Client: The target is the short-chain dehydrogenase/reductase SDR from the Terrabacteria group.

Target sequence: MGDGRAGAISVFTESLAAELAPLHITVNAIDPGATDSGWMSEEVKNALLPRFPMGRIGLPEDAARLIAFLASDDGQWITGEIIHSRGGF

Starting binder: MRRRRRLRIVMVMPRGRVPRWARRLARVLRRAGRRGEIDWDALEEVYDEARRDPRGRPGATLFIVEEEEDQ

Structure prediction before any mutation:
Amino acid sequence: MGDGRAGAISVFTESLAAELAPLHITVNAIDPGATDSGWMSEEVKNALLPRFPMGRIGLPEDAARLIAFLASDDGQWITGEIIHSRGGF
Amino acid sequence: MRRRRRLRIVMVMPRGRVPRWARRLARVLRRAGRRGEIDWDALEEVYDEARRDPRGRPGATLFIVEEEEDQ
């Protein structure tokens, strides 16, 4: 059952992945959350920082590492997943 | 040894509804499964559309990786 935040895209991802798994095609999705790709002022960072339990705001590199892992052989058993790469936010 | 070709799809999610490019991706991949071959021109078009989607921010996202291994 999809809850309202992840409903349609989660069902889409899971369904597509299951259909394509016999072909050795993996399909995953990443939710990178609030990520500072250069748009955040210091005021915005300071407002958001307390909401990150790991004590830092996410960076594009955090998502990029996950993408690289999912694309590699090490990620070959992961398919149909929505992975929230949000540092606990 | 067996050779494996792998296609890895990683979507970085825009909020809200399933984007049009994602549905188009699904159609391309389903066709590839039925035919046993990938239409790379169609995948490139989907990739370009996904990169231009303003909802897919920032540096939006679709990563399509084909891996070939000779074993």
């Amino acid at each position: 059952m999809g809850d309202g935040r992840a409903g349609a895209i989660s069902v889409f991802t899971e369904s597509l992945a299951a259909e394509l798994a016999p072909l050795h095609i993996t399909v995953n999705a990443i939710d990178p959350g609030a990520t500072d790709s250069g748009w955040m002022s210091e005021e915005v960072k300071n407002a958001l920082l307390p909401r990150f339990p790991m004590g830092r705001i996410g960076l594009p590199e955090d998502a990029a590492r996950l993408i690289a892992f999912l694309a590699s052989d090490d990620g070959q058993w992961i398919t149909g997943e929505i992975i929230h790469s949000r540092g606990g936010f | 040894m067996r050779r494996r070709r792998r296609l890895r799809i990683v979507m970085v999610m825009p909020r809200g509804r399933v984007p049009r490019w994602a549905r188009r991706l699904a159609r391309v991949l389903r066709r590839a499964g039925r035919r046993g071959e990938i239409d790379w021109d169609a995948l490139e078009e989907v990739y370009d559309e996904a990169r231009r989607d303003p909802r897919g921010r920032p540096g939006a996202t679709l990563f399509i990786v084909e891996e070939e291994e000779d074993q």

Consultant: All structures and outcomes here are computed predictions, untested by experiment.

Client: How does the first trial, M1P+A26E+G56P+E69L, fare?

Consultant: It ranks lower than the start. The binder's helical Ala26 originally rests against target Phe12 and Leu16, while the other three positions lie in loops without stable contacts. The variant cannot be placed reliably on the target, and no single substitution can be blamed.

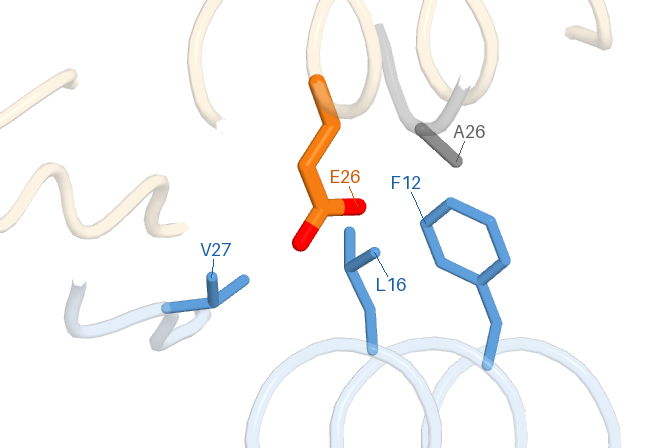
A26E overlaid on the earlier pose, with the old side chain gray, the new one orange, and target Phe12, Leu16 and Val27 blue. The close-ups each come from a single predicted structure, whose polar contacts are dashed; the text goes by what most predictions agree on, which may be fewer bonds.

Client: What about R17P?

Consultant: It is predicted to be beneficial and becomes the best design so far. Neither residue at this loop position holds onto the target, so contacts don't explain the gain. Proline may help by restricting the loop's backbone.

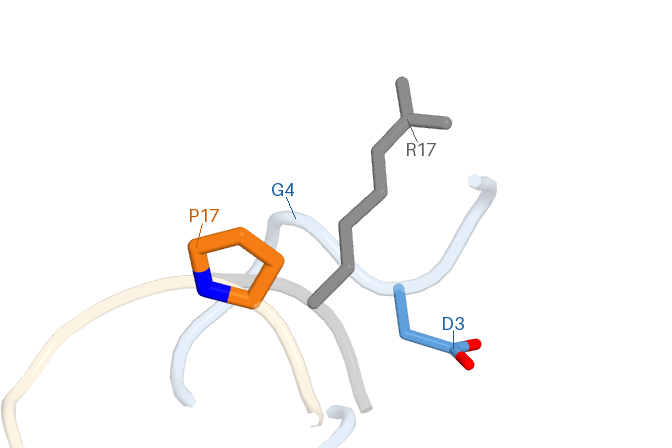
R17P with target Asp3 and Gly4.

Client: And adding R3N?

Consultant: That is predicted to be neutral and is not kept. This loop position has no lasting contact before or after. Elsewhere, binder Arg6 loses its salt bridge to target Asp73, at no evident cost.

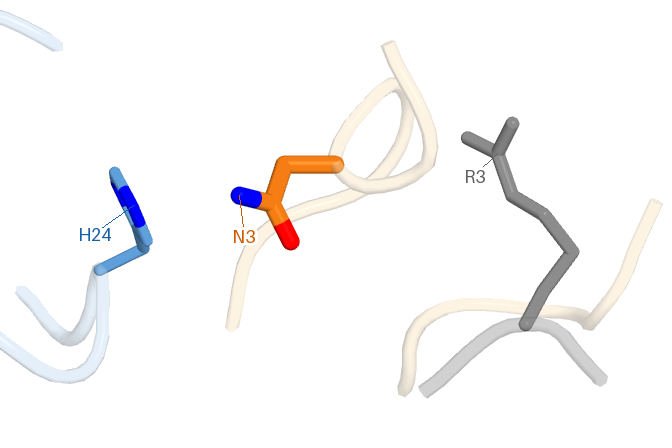
R3N with target His24, the old binder overlaid on the new pose.

Client: What does V65T do?

Consultant: It ranks about level, so valine stays. On the binder's second strand, threonine preserves valine's packing against target Ala71 and adds a hydrogen bond to that residue's backbone. The bond may only repay the cost of taking a hydroxyl out of water.

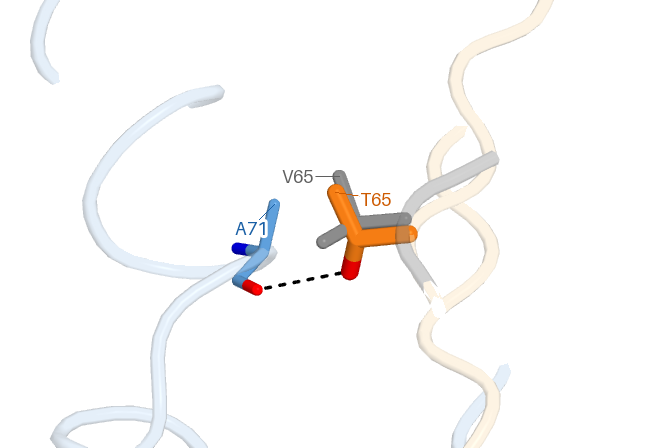
V65T with target Ala71.

Client: How about G33A?

Consultant: It comes out ahead and joins R17P in the best design so far. In the binder's helix, Gly33 grazes target Leu23, and alanine brushes target Leu20 too. Binder Val18 also gains contact with target Ala8. Alanine plausibly steadies the helix while offering the leucines a little nonpolar surface.

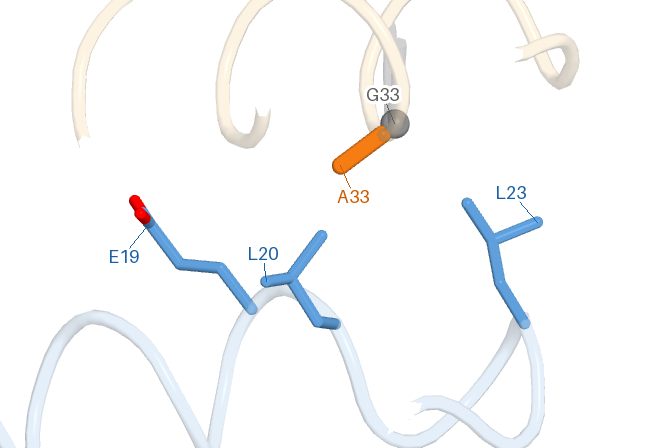
G33A with target Glu19, Leu20 and Leu23.

Client: What happens with A26E alone?

Consultant: The ranking is essentially unchanged, and it is not adopted. Glutamate keeps alanine's contact with target Phe12 but loses Leu16. Its methylene groups can probably lie against the ring while the charge stays exposed.

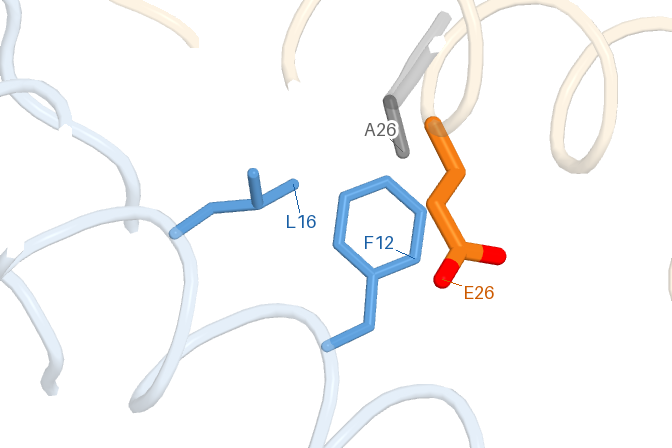
A26E with target Phe12 and Leu16.

Client: And R15P+A26E+V65T+E69L?

Consultant: This is predicted to improve binding greatly, and all four are carried forward. In the binder's loops, Pro15 settles against target Gly33, where arginine only skimmed target Asp31, and Leu69 finds a new contact with target His24. Binder Glu26 again leans on target Phe12, and Thr65 hydrogen-bonds to the backbone of target Ala71. A26E and V65T are each neutral alone, which suggests the new loop packing matters, but this trial isolates none of the four.

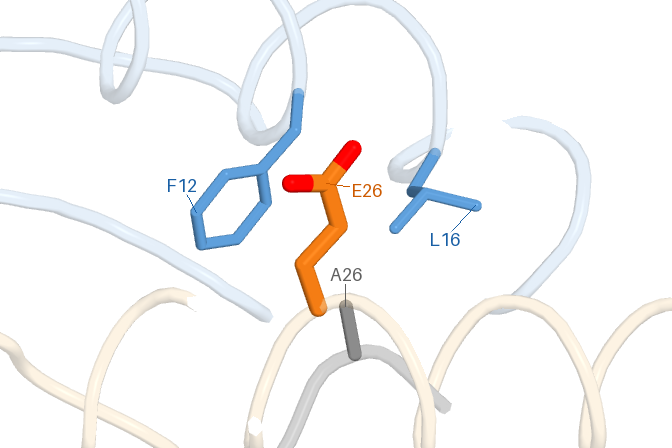
A26E with target Phe12 and Leu16.

Client: What does M13L do on that background?

Consultant: It is computed to be neutral, so methionine remains. This first-strand position loses its packing against target Ile9 but retains its backbone hydrogen bond to target Ile30, which may be the more important contact.

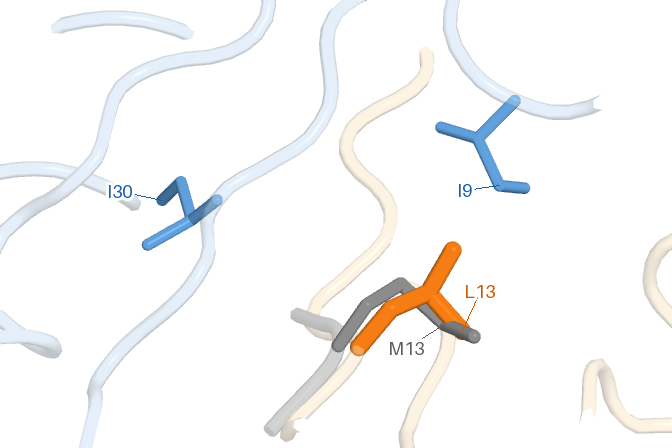
M13L with target Ile9 and Ile30.

Client: What if R3N is tried on this design?

Consultant: Here it is predicted to be deleterious and is dropped. Binder position 3 still has no stable partner. Binder Arg6 regains its salt bridge to target Asp73, while Pro14 slips off target Pro32, but neither shift clearly explains the result. A substitution that is neutral in one background can cost something in another.

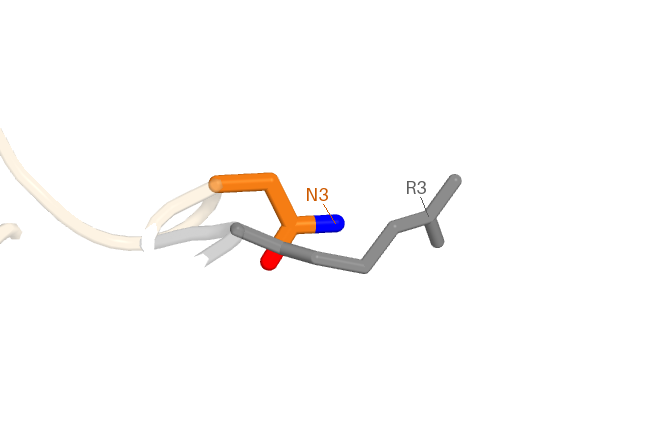
R3N, with no target residue near enough to draw.

Client: How does F63Y fare?

Consultant: It comes out behind the best design so far. Both rings, on the binder's second strand, sit against target Ile67, though binder Pro14 loses touch with target Pro32. The added hydroxyl may be poorly suited to this nonpolar spot.

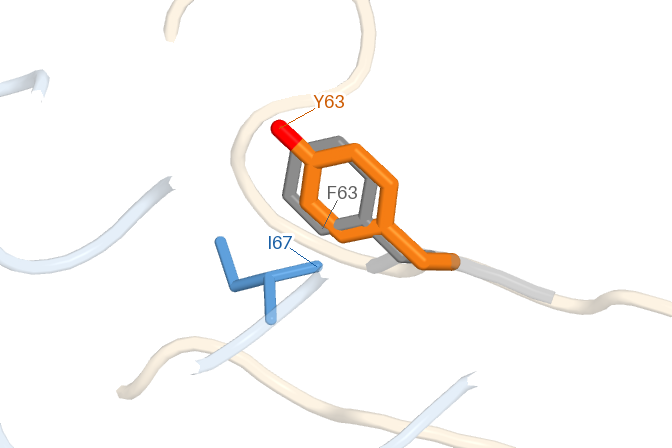
F63Y with target Ile67.

Client: What about V10I+V18F+A22V+P58A?

Consultant: The set ranks lower and is discarded. On the binder's first strand, Ile10 adds target Ile67 and Ala71 to valine's contacts with Ile30 and Leu70. The binder's loop residue Phe18 adds target Arg5, and its helical Val22 sits more firmly on target Phe12. However, replacing binder Pro58 removes a loop contact with target Trp39, and binder Thr65 loses its hydrogen bond. Those losses or crowding could outweigh the added packing, but the effects cannot be separated.

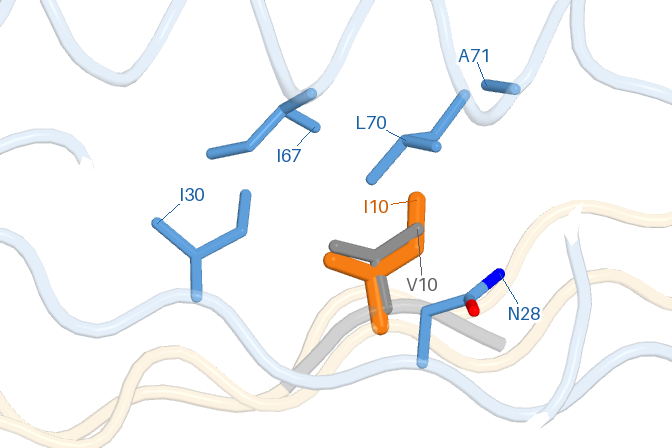
V10I with target Asn28, Ile30, Ile67, Leu70 and Ala71.

Client: And F63L?

Consultant: It is computed to be strongly unfavorable. Leucine still meets target Ile67 and also reaches Ala71, while binder Pro14 again leaves target Pro32. The contacts don't account for so large a drop. Taken with the tyrosine result, it suggests the position prefers a flat, wholly nonpolar ring, and phenylalanine stays.

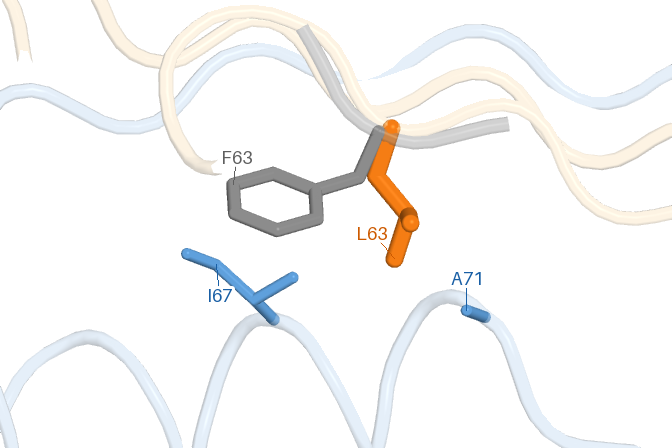
F63L with target Ile67 and Ala71.

Client: What comes of L7F?

Consultant: It ranks far lower, so leucine is retained. Both residues, on the binder's first strand, lie against target Ile25 and form backbone hydrogen bonds with target His24 and Thr26. No lost contact explains the result, though the larger ring may fit awkwardly beside the paired strands.

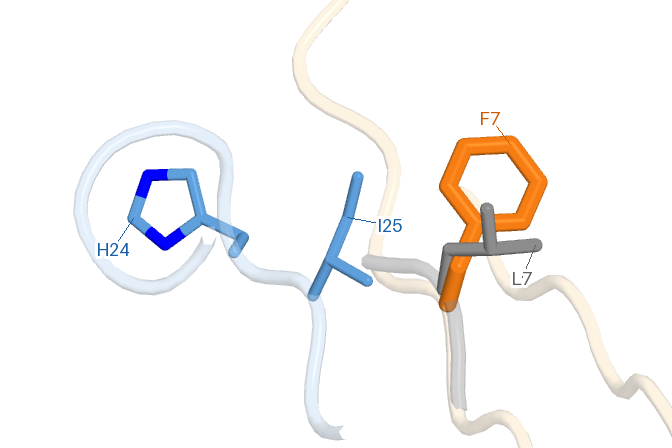
L7F with target His24 and Ile25.

Client: How does M13Y do?

Consultant: It is predicted to impair binding severely and is not kept. Methionine touches target Ile9 and pairs with the backbone of target Ile30, whereas the tyrosine variant has no dependable bound arrangement. Since leucine is tolerated, the likely problem is the ring's bulk or its hydroxyl.

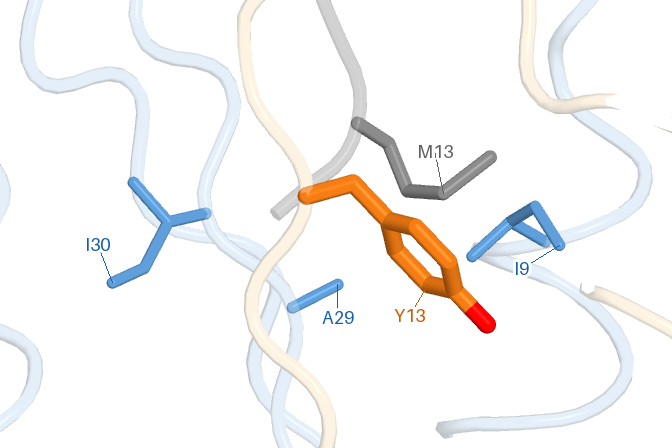
M13Y overlaid on the earlier pose, with target Ile9, Ala29 and Ile30.

Client: And L29N?

Consultant: That falls far behind in the prediction and is set aside. Leu29, in the binder's helix, nestles against target Leu20. With asparagine the binder's placement becomes uncertain, so its contacts can't be read. A shorter, polar side chain probably cannot replace that hydrophobic pairing.

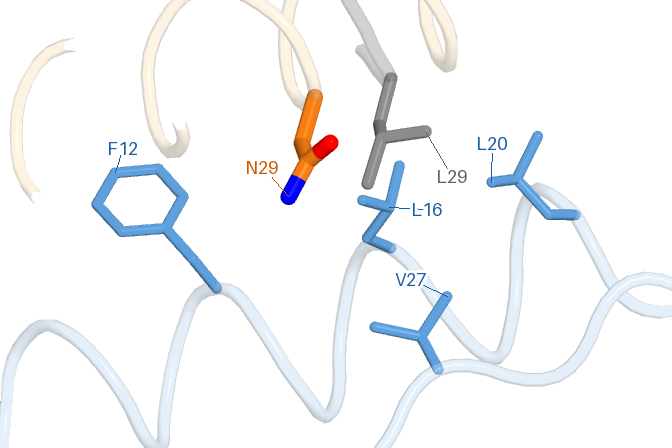
L29N with target Phe12, Leu16, Leu20 and Val27.

Client: What about R5Q+L7N+P14K+R30Q?

Consultant: Together they are predicted to be highly deleterious, and none is kept. On the binder's first strand, Gln5 trades glancing contacts with target Leu23 and His24 for one with Asp73. Binder Asn7 keeps target Ile25 and Thr26 but loses the backbone bond to His24. The binder's loop residue Lys14 gives up proline's contact with target Pro32, and its helical Gln30 loses arginine's hydrogen bond to target Ser15 and only grazes Leu16. The damage may be cumulative, but each substitution's share is unknown.

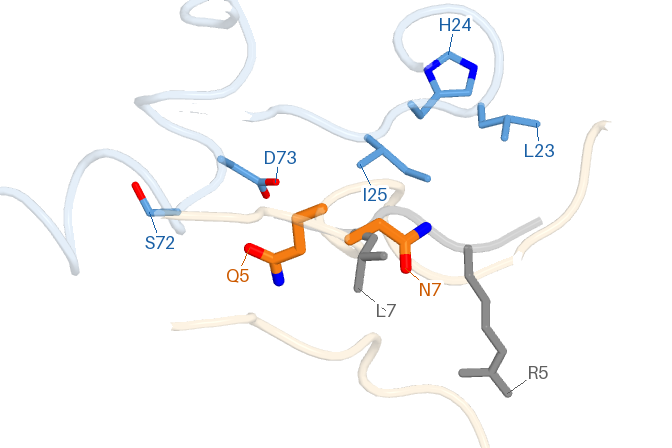
L7N and R5Q with target Leu23, His24, Ile25, Ser72 and Asp73.

Client: Which design is best overall?

Consultant: The one carrying R15P+R17P+A26E+G33A+V65T+E69L, which ranks far higher than the start and has a confidently predicted interface.

Final binder: MRRRRRLRIVMVMPPGPVPRWARRLERVLRRAARRGEIDWDALEEVYDEARRDPRGRPGATLFITEEELDQ

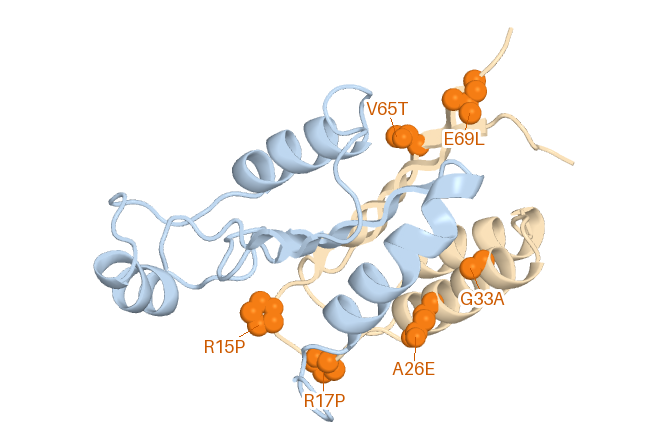
The final complex, with the target pale blue, the binder pale orange and side chains that differ from the start as orange spheres.

Client: So what does this target want from a binder?

Consultant: The predictions favor a strand that pairs with the target's backbone from His24 to Ile30, through binder Leu7, Ile9, Met11 and Met13. Their nonpolar side chains, along with binder Val10 and Val12, cover the neighboring hydrophobic surface, while binder Arg8 forms a salt bridge with target Asp73.

Around that strand, they favor a hydrophobic Leu29 on the binder against target Leu20, and Phe63 against target Ile67. Binder Arg30 engages target Ser15 and Leu16, and binder Pro14 and Pro58 meet target Pro32 and Trp39 respectively, though none of these is tested alone. In the binder, Pro17 and Ala33 each help with little direct contact, while Pro15 and Leu69 are supported only as part of a group. Binder position 26 accepts alanine or glutamate, 65 valine or threonine, and 13 methionine or leucine.

The predictions argue against giving the binder aromatic bulk at 7 or 13, a small polar residue at 29, or tyrosine or leucine at 63. They appear to favor side chains that fit the existing surface over ones that merely touch more of it.